# Editing a minibinder against a DUF1364 domain-containing protein

A phenylalanine on a loop, flanked by glycine and lysine, is the most distinctive residue of this site on the target, a DUF1364 domain-containing protein. The rest of the site includes a helical surface that mixes methionines with polar side chains. All structures and binding effects here are model predictions, so experiments could tell a different story.

Target sequence: MIKSVKIRESARNEACSLRVHPQCQDGETVVFCHLQSNYRGMGFKSPDLFGVYGCNWCHSWLDSGKVDMHDQMRALQETQMKLYEKELIQVK

Starting binder, 91 residues: DESVEEILELMEEFKEKMEELKEKADEAVENGDREEFMEVILELIELVIEYMKRLKEFAEDEDVREVVREARDEIIEYQSEFWMYLVENDQ

Computed backbone of the complex, before any changes:
């Protein structure tokens, strides 16, 4: 699957959905963070559907394995709702 | 209250649809059908979005605010369990 530039650019100036790091920041450092999977070869071919808006501080904790699954799934749901509102994912 | 009953019915519908989706996921895993597996992932996303939007319609009613918050948390927990299943069974 081809990664969508529009999905990745959609994080610009958004709120951090992770909100787990004590120094969490909205806006300037927020990027679209792909969630890590321990299993290579997931059937999900578009990694842009499995990602969250995260600031640089929360992103570093996500990559370090310090964000629990509940927080990851909450952030996933929040991010997917925003992508839907922006019409960047199709729900049919 | 009528709103509380509506929220409870909505949550029962959600749980039933999640069970149907789990059966589809089980089939995709058993058959090694990657296209069906991808379909399940997209349907999960759609299902959660749909029910979160329906719960939002009740969010401005202060009488049911706590029930709505509890329902949203429950949807997130079902989503989490489902995603863990999908990740563990992705081939």
């Amino acid at each position: 699957m081809i990664k969508s530039v529009k999905i990745r650019e959609s994080a610009r100036n958004e709120a951090c959905s992770l909100r787990v790091h004590p120094q969490c920041q909205d806006g300037e450092t927020v990027v679209f963070c792909h969630l890590q999977s321990n299993y290579r070869g997931m059937g999900f071919k578009s990694p842009d559907l499995f990602g969250v808006y995260g600031c640089n501080w929360c992103h570093s904790w996500l990559d370090s394995g310090k964000v629990d699954m509940h927080d990851q799934m909450r952030a996933l749901q929040e991010t997917q709702m925003k992508l839907y509102e922006k019409e960047l994912i199709q729900v049919k | 209250d009528e709103s509380v009953e509506e929220i409870l019915e909505l949550m029962e519908e959600f749980k039933e649809k999640m069970e149907e989706l789990k059966e589809k996921a089980d089939e995709a895993v058993e058959n090694g059908d990657r296209e069906e597996f991808m379909e399940v992932i997209l349907e999960l996303i759609e299902l959660v979005i749909e029910y979160m939007k329906r719960l939002k319609e009740f969010a401005e009613d202060e009488d049911v605010r706590e029930v709505v918050r509890e329902a949203r948390d429950e949807i997130i927990e079902y989503q989490s369990e489902f995603w863990m299943y999908l990740v563990e069974n992705d081939q």

That phenylalanine is target Phe44, and at the start it meets Met38 and Ile41 from the binder's second helix. Further along, binder Ile45 rests against target Leu49 and Gln80. The binder's third helix places Trp83 against target Phe50, Met73 and Leu76. Every edit is made in the binder, and each mutant is compared with the parent, meaning the best design so far.

## M38E

M38E outperforms the starting design in silico and becomes the parent. Where methionine lay against target Phe44, glutamate only grazes Gly43, Phe44 and Lys45. A negative charge may suit this spot because target Lys45 sits close to binder Arg34, another positive residue. Elsewhere, binder Ile76 gains contact with target His70, while binder Lys53 loses its hydrogen bond to target Tyr84.

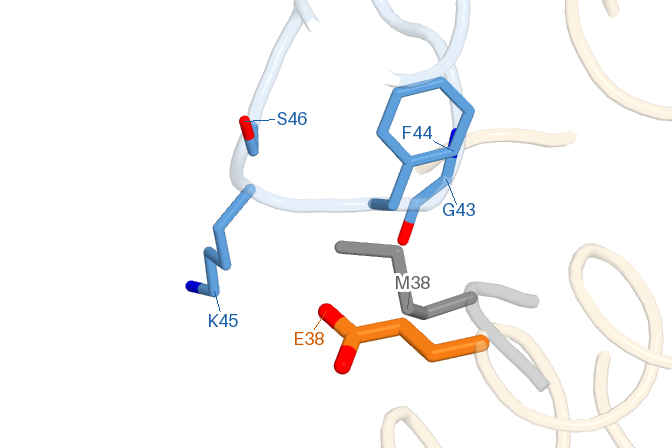
M38E beside target Gly43, Phe44, Lys45 and Ser46, with the old side chain in gray, the new one in orange and target residues in blue. Here and below, any dashes link polar atoms that lie close in one sampled model; the text follows the consensus of the predictions, so the two can differ.

## E38K/V48S

E38K/V48S is predicted to be harmful. The new Lys38 lies against target Lys45, while binder position 48, also in helix 2, just brushes target Gln77 as either valine or serine. Bringing like charges together is a plausible cost, but the serine could contribute too.

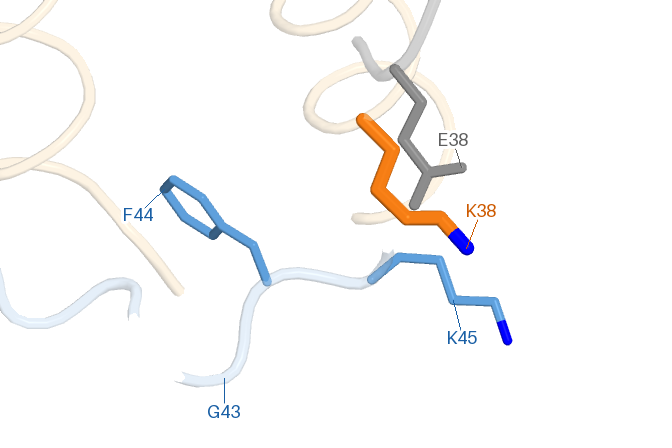
E38K near target Gly43, Phe44 and Lys45.

## E74A/Q91L

E74A/Q91L is predicted to be helpful, and both edits carry forward. Binder position 74, in helix 3, has no lasting target contact before or after. At the binder's tail, Leu91 makes a backbone hydrogen bond to target Lys45 that glutamine lacked. Binder Asp90 also bonds to the Lys45 backbone and joins binder Val87 against target Phe44. A better seated tail may explain the gain, though neither edit is isolated.

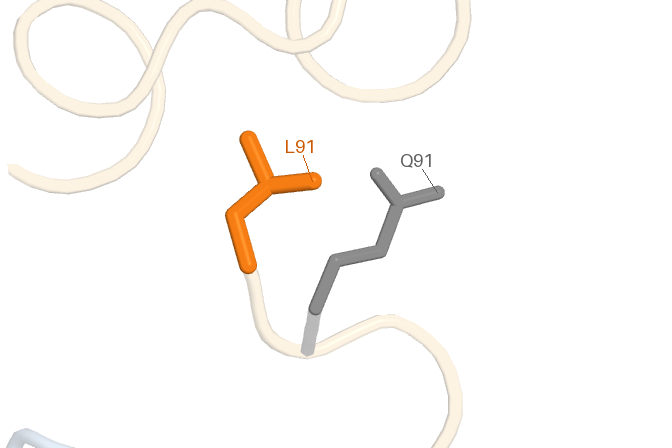
Q91L with the old binder laid onto the new pose and no target residue close enough to draw.

## I76Q/W83N

I76Q/W83N underperforms badly in silico. In helix 3, Ile76 had covered target His70, Met73 and Arg74, whereas Gln76 makes a backbone hydrogen bond to target Gln77. Asn83 keeps target Leu76 and bonds to Gln80, but gives up Phe50 and Met73, and the binder shifts. The new polar bonds apparently cannot replace the lost nonpolar surface.

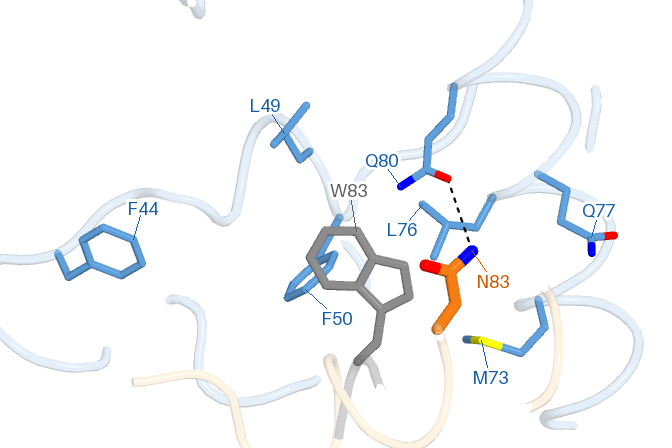
W83N among target Phe50, Met73, Leu76 and Gln80.

## R34M/K53R/L86I

The prediction for R34M/K53R/L86I is that it is very harmful. Binder Arg34, in helix 2, had leaned on target Lys45 and hydrogen-bonded to Ser46; methionine meets target Met42 instead. Binder position 53 moves from target Met81 to Tyr84, and position 86 stays peripheral. The binder repositions, and its Gln79 and Ser80 lose their hold on target Met73. This mutant alone cannot apportion the blame.

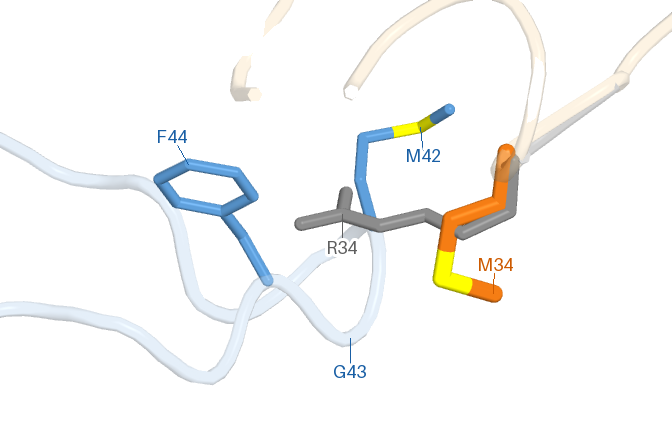
R34M near target Met42, Gly43 and Phe44, with the old binder laid onto the new pose.

## I49T/W83N

With I49T/W83N, the binder underperforms the parent in silico. Thr49, in helix 2, keeps target Tyr84 but loses Met81. Asn83 again trades target Phe50 and Met73 for a hydrogen bond to Gln80, and again the pose changes. The repeat suggests that the large indole ring helps seat the binder.

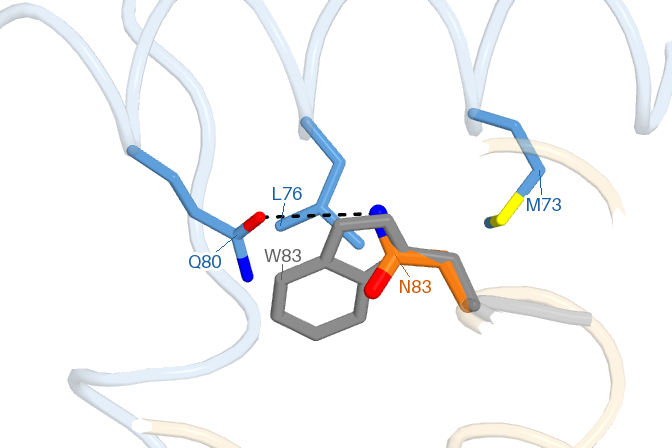
W83N near target Met73, Leu76 and Gln80, with the old binder superimposed on the new pose.

## Q79T/S80A

Q79T/S80A underperforms in silico by a wide margin. In helix 3, Gln79 had hydrogen-bonded to the backbone of target Met73, while the shorter threonine rests on target Gln77. Ala80 only skims Met73, where serine sat snugly, and the binder moves. Losing a bond that sets the helix's register is one possible cause.

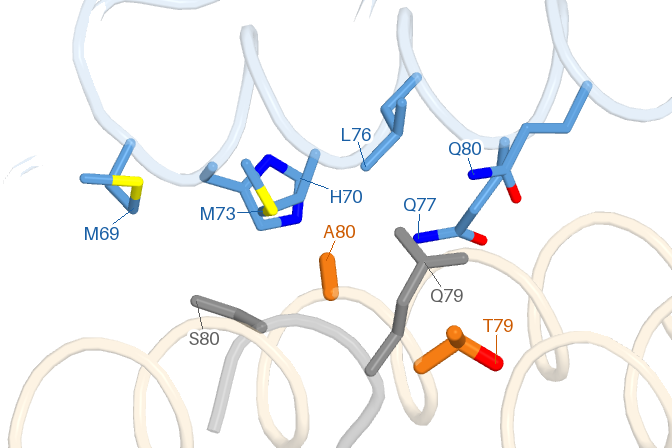
Q79T/S80A facing target His70, Met73 and Gln77.

## I76Q

On its own, I76Q is predicted to be very harmful. The mutant cannot be placed reliably on the target, so there are no new contacts to interpret. Isoleucine probably supplies a compact nonpolar surface for target Met73 and the neighboring His70 and Arg74, which a flexible amide matches poorly.

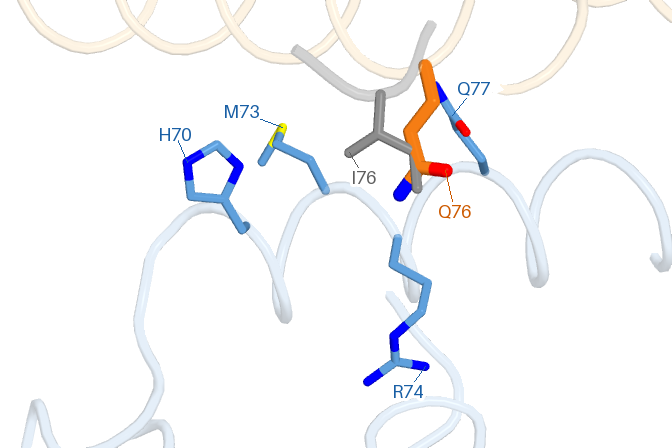
I76Q with target His70, Met73, Arg74 and Gln77.

## K53R

K53R underperforms the parent in silico. Lysine and arginine both lie against target Met81 from helix 2, and both are positive. The contacts do not explain the difference.

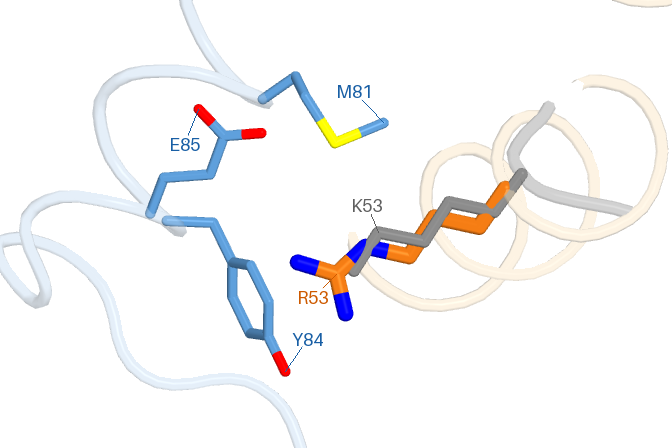
K53R near target Met81, Tyr84 and Glu85.

## A59M/S80A

A59M/S80A comes out as strongly harmful in the prediction. Binder position 59, in helix 2, makes no consistent target contact either way, and Ala80 still touches target Met73. Binder Arg34 loses its bond to target Ser46. Both mutants carrying S80A fare very poorly, which casts suspicion on removing the hydroxyl without proving it responsible.

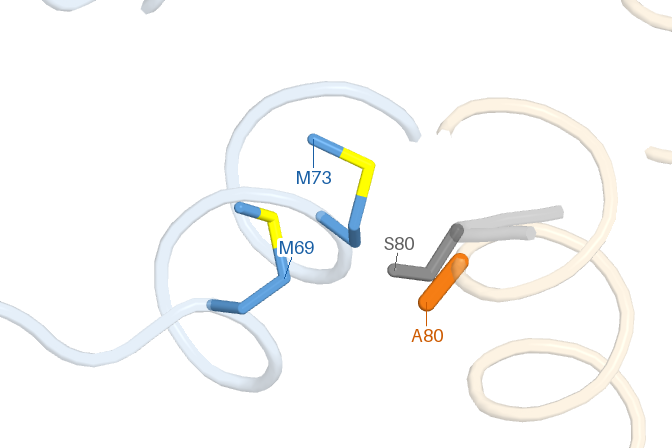
S80A beside target Met69 and Met73.

## R34M

R34M alone underperforms severely in silico. Methionine cannot make arginine's side-chain hydrogen bonds, and it leaves target Lys45 and Ser46 for Met42. As the binder shifts, its Gln79 loses target Met73 and its Trp83 loses target Leu76. Arg34 therefore seems to help position the whole interface, and its loss could suffice to explain the earlier triple mutant.

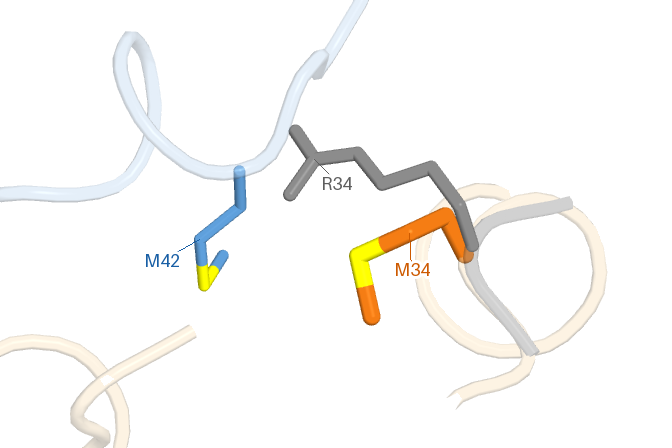
R34M beside target Met42, with the old binder laid onto the new pose.

## I45A

I45A is predicted to be highly harmful. Isoleucine had reached target Leu49 and Gln80, whereas alanine makes only glancing contact with Phe50 and Gln80. The binder settles differently, losing the hydrogen bonds from its Arg34 and Gln79, perhaps because the small side chain leaves a gap.

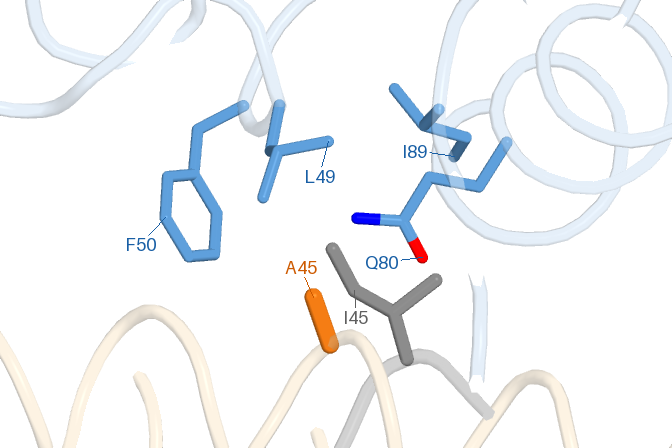
I45A among target Leu49, Phe50, Gln80 and Ile89.

## I45R

I45R also underperforms heavily in silico. Arginine reaches target Gln80 and Ile89 but not Leu49, and the same hydrogen bonds disappear as the pose moves. Together with alanine, this suggests that the position needs nonpolar bulk of a particular shape.

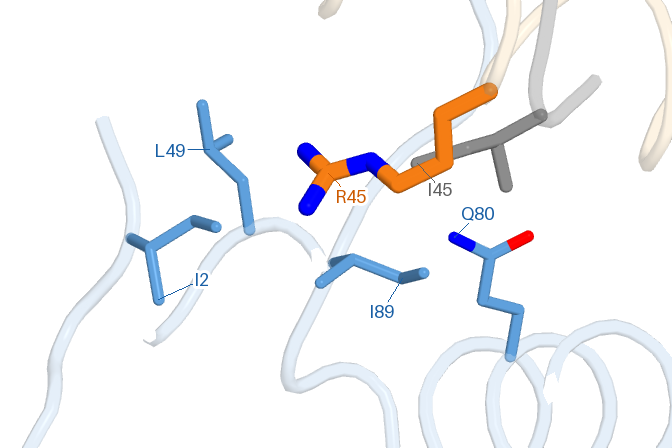
I45R among target Ile2, Leu49, Gln80 and Ile89.

## K53I/I76Y/V87W

K53I/I76Y/V87W is predicted to be very harmful, and no dependable binding arrangement emerges. In the parent, Lys53 meets target Met81, Ile76 sits around target Met73, and Val87, in helix 3, touches target Tyr39, Phe44 and Phe50. The aromatic replacements may crowd their sites, but their effects cannot be separated from that of K53I.

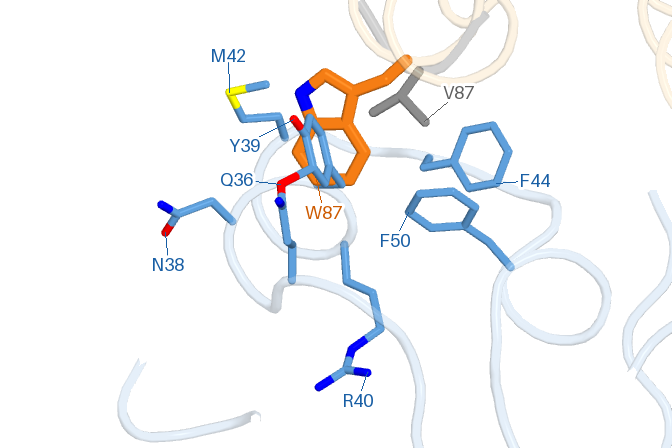
V87W near target Tyr39, Met42, Phe44 and Phe50, with the mutant laid onto the parent's pose.

## I45F/D90W/L91W

In silico, I45F/D90W/L91W greatly underperforms the parent. Its placement is too uncertain to read contacts from. Phenylalanine may overfill the space by target Leu49, or the tryptophans may disrupt the tail's hydrogen bonds to target Lys45.

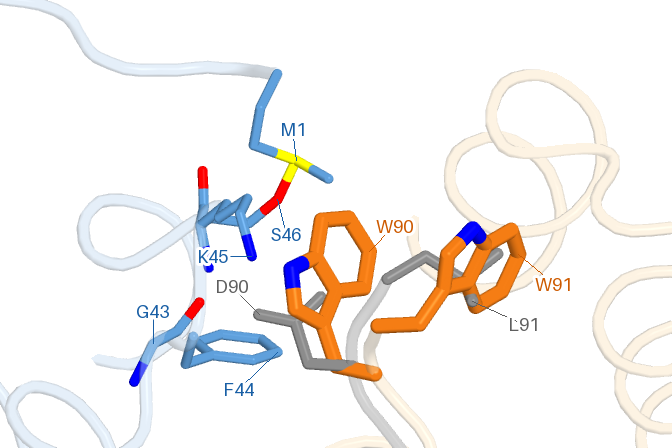
D90W/L91W near target Phe44, Lys45 and Ser46, with the mutant laid onto the parent's pose.

## R34M/I41L

R34M/I41L is strongly harmful by prediction. Met34 once more goes to target Met42, while binder position 41 exchanges target Leu49 for Phe44 and Phe50. In the altered pose, helix 3 loses contacts with target Met73 and Leu76. This resembles R34M alone, so it says little about leucine.

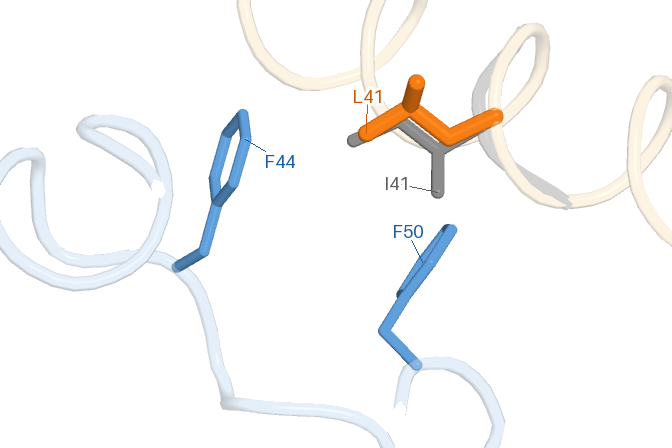
I41L beside target Phe44 and Phe50, with the old binder superimposed on the new pose.

## N31D/E43K/I49T

N31D/E43K/I49T outperforms the parent in silico and replaces it. Asp31, in helix 1, has no lasting target contact, like the asparagine before it. Lys43, in helix 2, lies against target Val91, which glutamate only grazed, and Thr49 retains target Met81 and Tyr84. Binder Glu38 gains target Ile2 and a hydrogen bond to Ser46, and binder Leu42 gains target Ile89, although contacts with target Leu49 and His70 are lost. A closer fit along helix 2 may be the benefit, but no single edit can claim it.

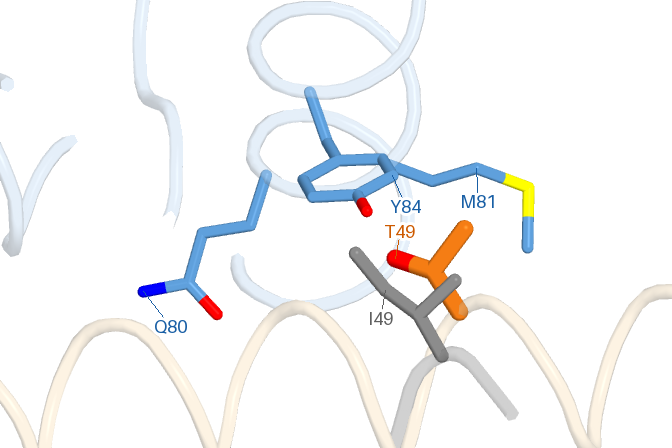
I49T beside target Gln80, Met81 and Tyr84.

## R34M/W83Q

Against this new parent, R34M/W83Q underperforms sharply in silico. Met34 rests on target Lys45, which arginine only brushes in this parent. Gln83 hydrogen-bonds to target Tyr39 but abandons tryptophan's contacts with Phe44, Leu49, Phe50 and Leu76. Vacating that hydrophobic patch is probably costly, though R34M was already very harmful by itself.

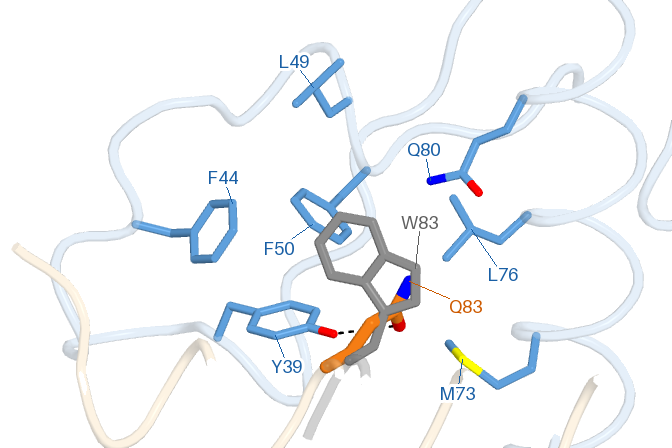
W83Q among target Tyr39, Phe44, Leu49, Phe50 and Leu76.

## V87L

V87L is predicted to be helpful and is kept. Valine in this parent contacts only target Phe44, while leucine also reaches Tyr39, Met42 and Phe50. The extra carbon seems to fill this largely aromatic patch without the bulk of tryptophan.

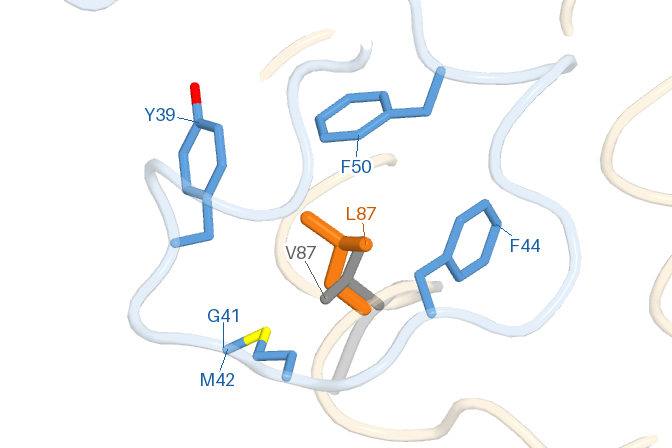
V87L among target Tyr39, Met42, Phe44 and Phe50.

## What this target wants from a binder

The best design overall carries N31D/M38E/E43K/I49T/E74A/V87L/Q91L. It far outperforms the start in silico, and its interface is predicted with confidence.

Final binder: DESVEEILELMEEFKEKMEELKEKADEAVEDGDREEFEEVILKLIELVTEYMKRLKEFAEDEDVREVVREARDAIIEYQSEFWMYLLENDL

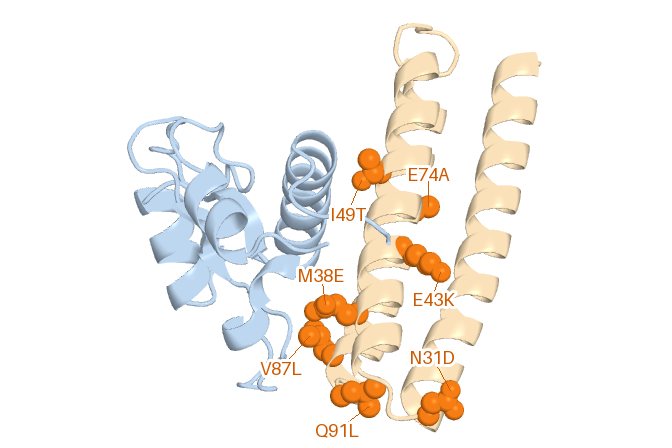
The final complex, with the target in pale blue, the binder in pale orange and side chains that differ from the start as orange spheres.

The predictions favor a hydrophobic center with closely matched side chains. Binder Trp83 and Leu87 share the patch around target Phe44 and Phe50, binder Ile45 sits against target Gln80 and Ile89, and binder Ile76 covers target Met73 and Arg74. Single edits support the aliphatic choices at 45, 76 and 87, while the case for Trp83 rests on combined edits.

Around that center, they favor polar anchors. Binder Arg34 and Glu38 hydrogen-bond to target Ser46, the binder's tail bonds to target Lys45, and binder Gln79 bonds to the backbone of target Met73, with binder Ser80 alongside. Lysine is preferred to arginine at binder position 53, and in the final model it forms a salt bridge with target Glu85.

The predictions argue against methionine at binder position 34, alanine or arginine at 45, and glutamine at 76. With less certainty, since these edits came in combinations, they also disfavor lysine at 38, trimming 79 or 80, small amides at 83, and loading the interface with several new aromatic rings at once.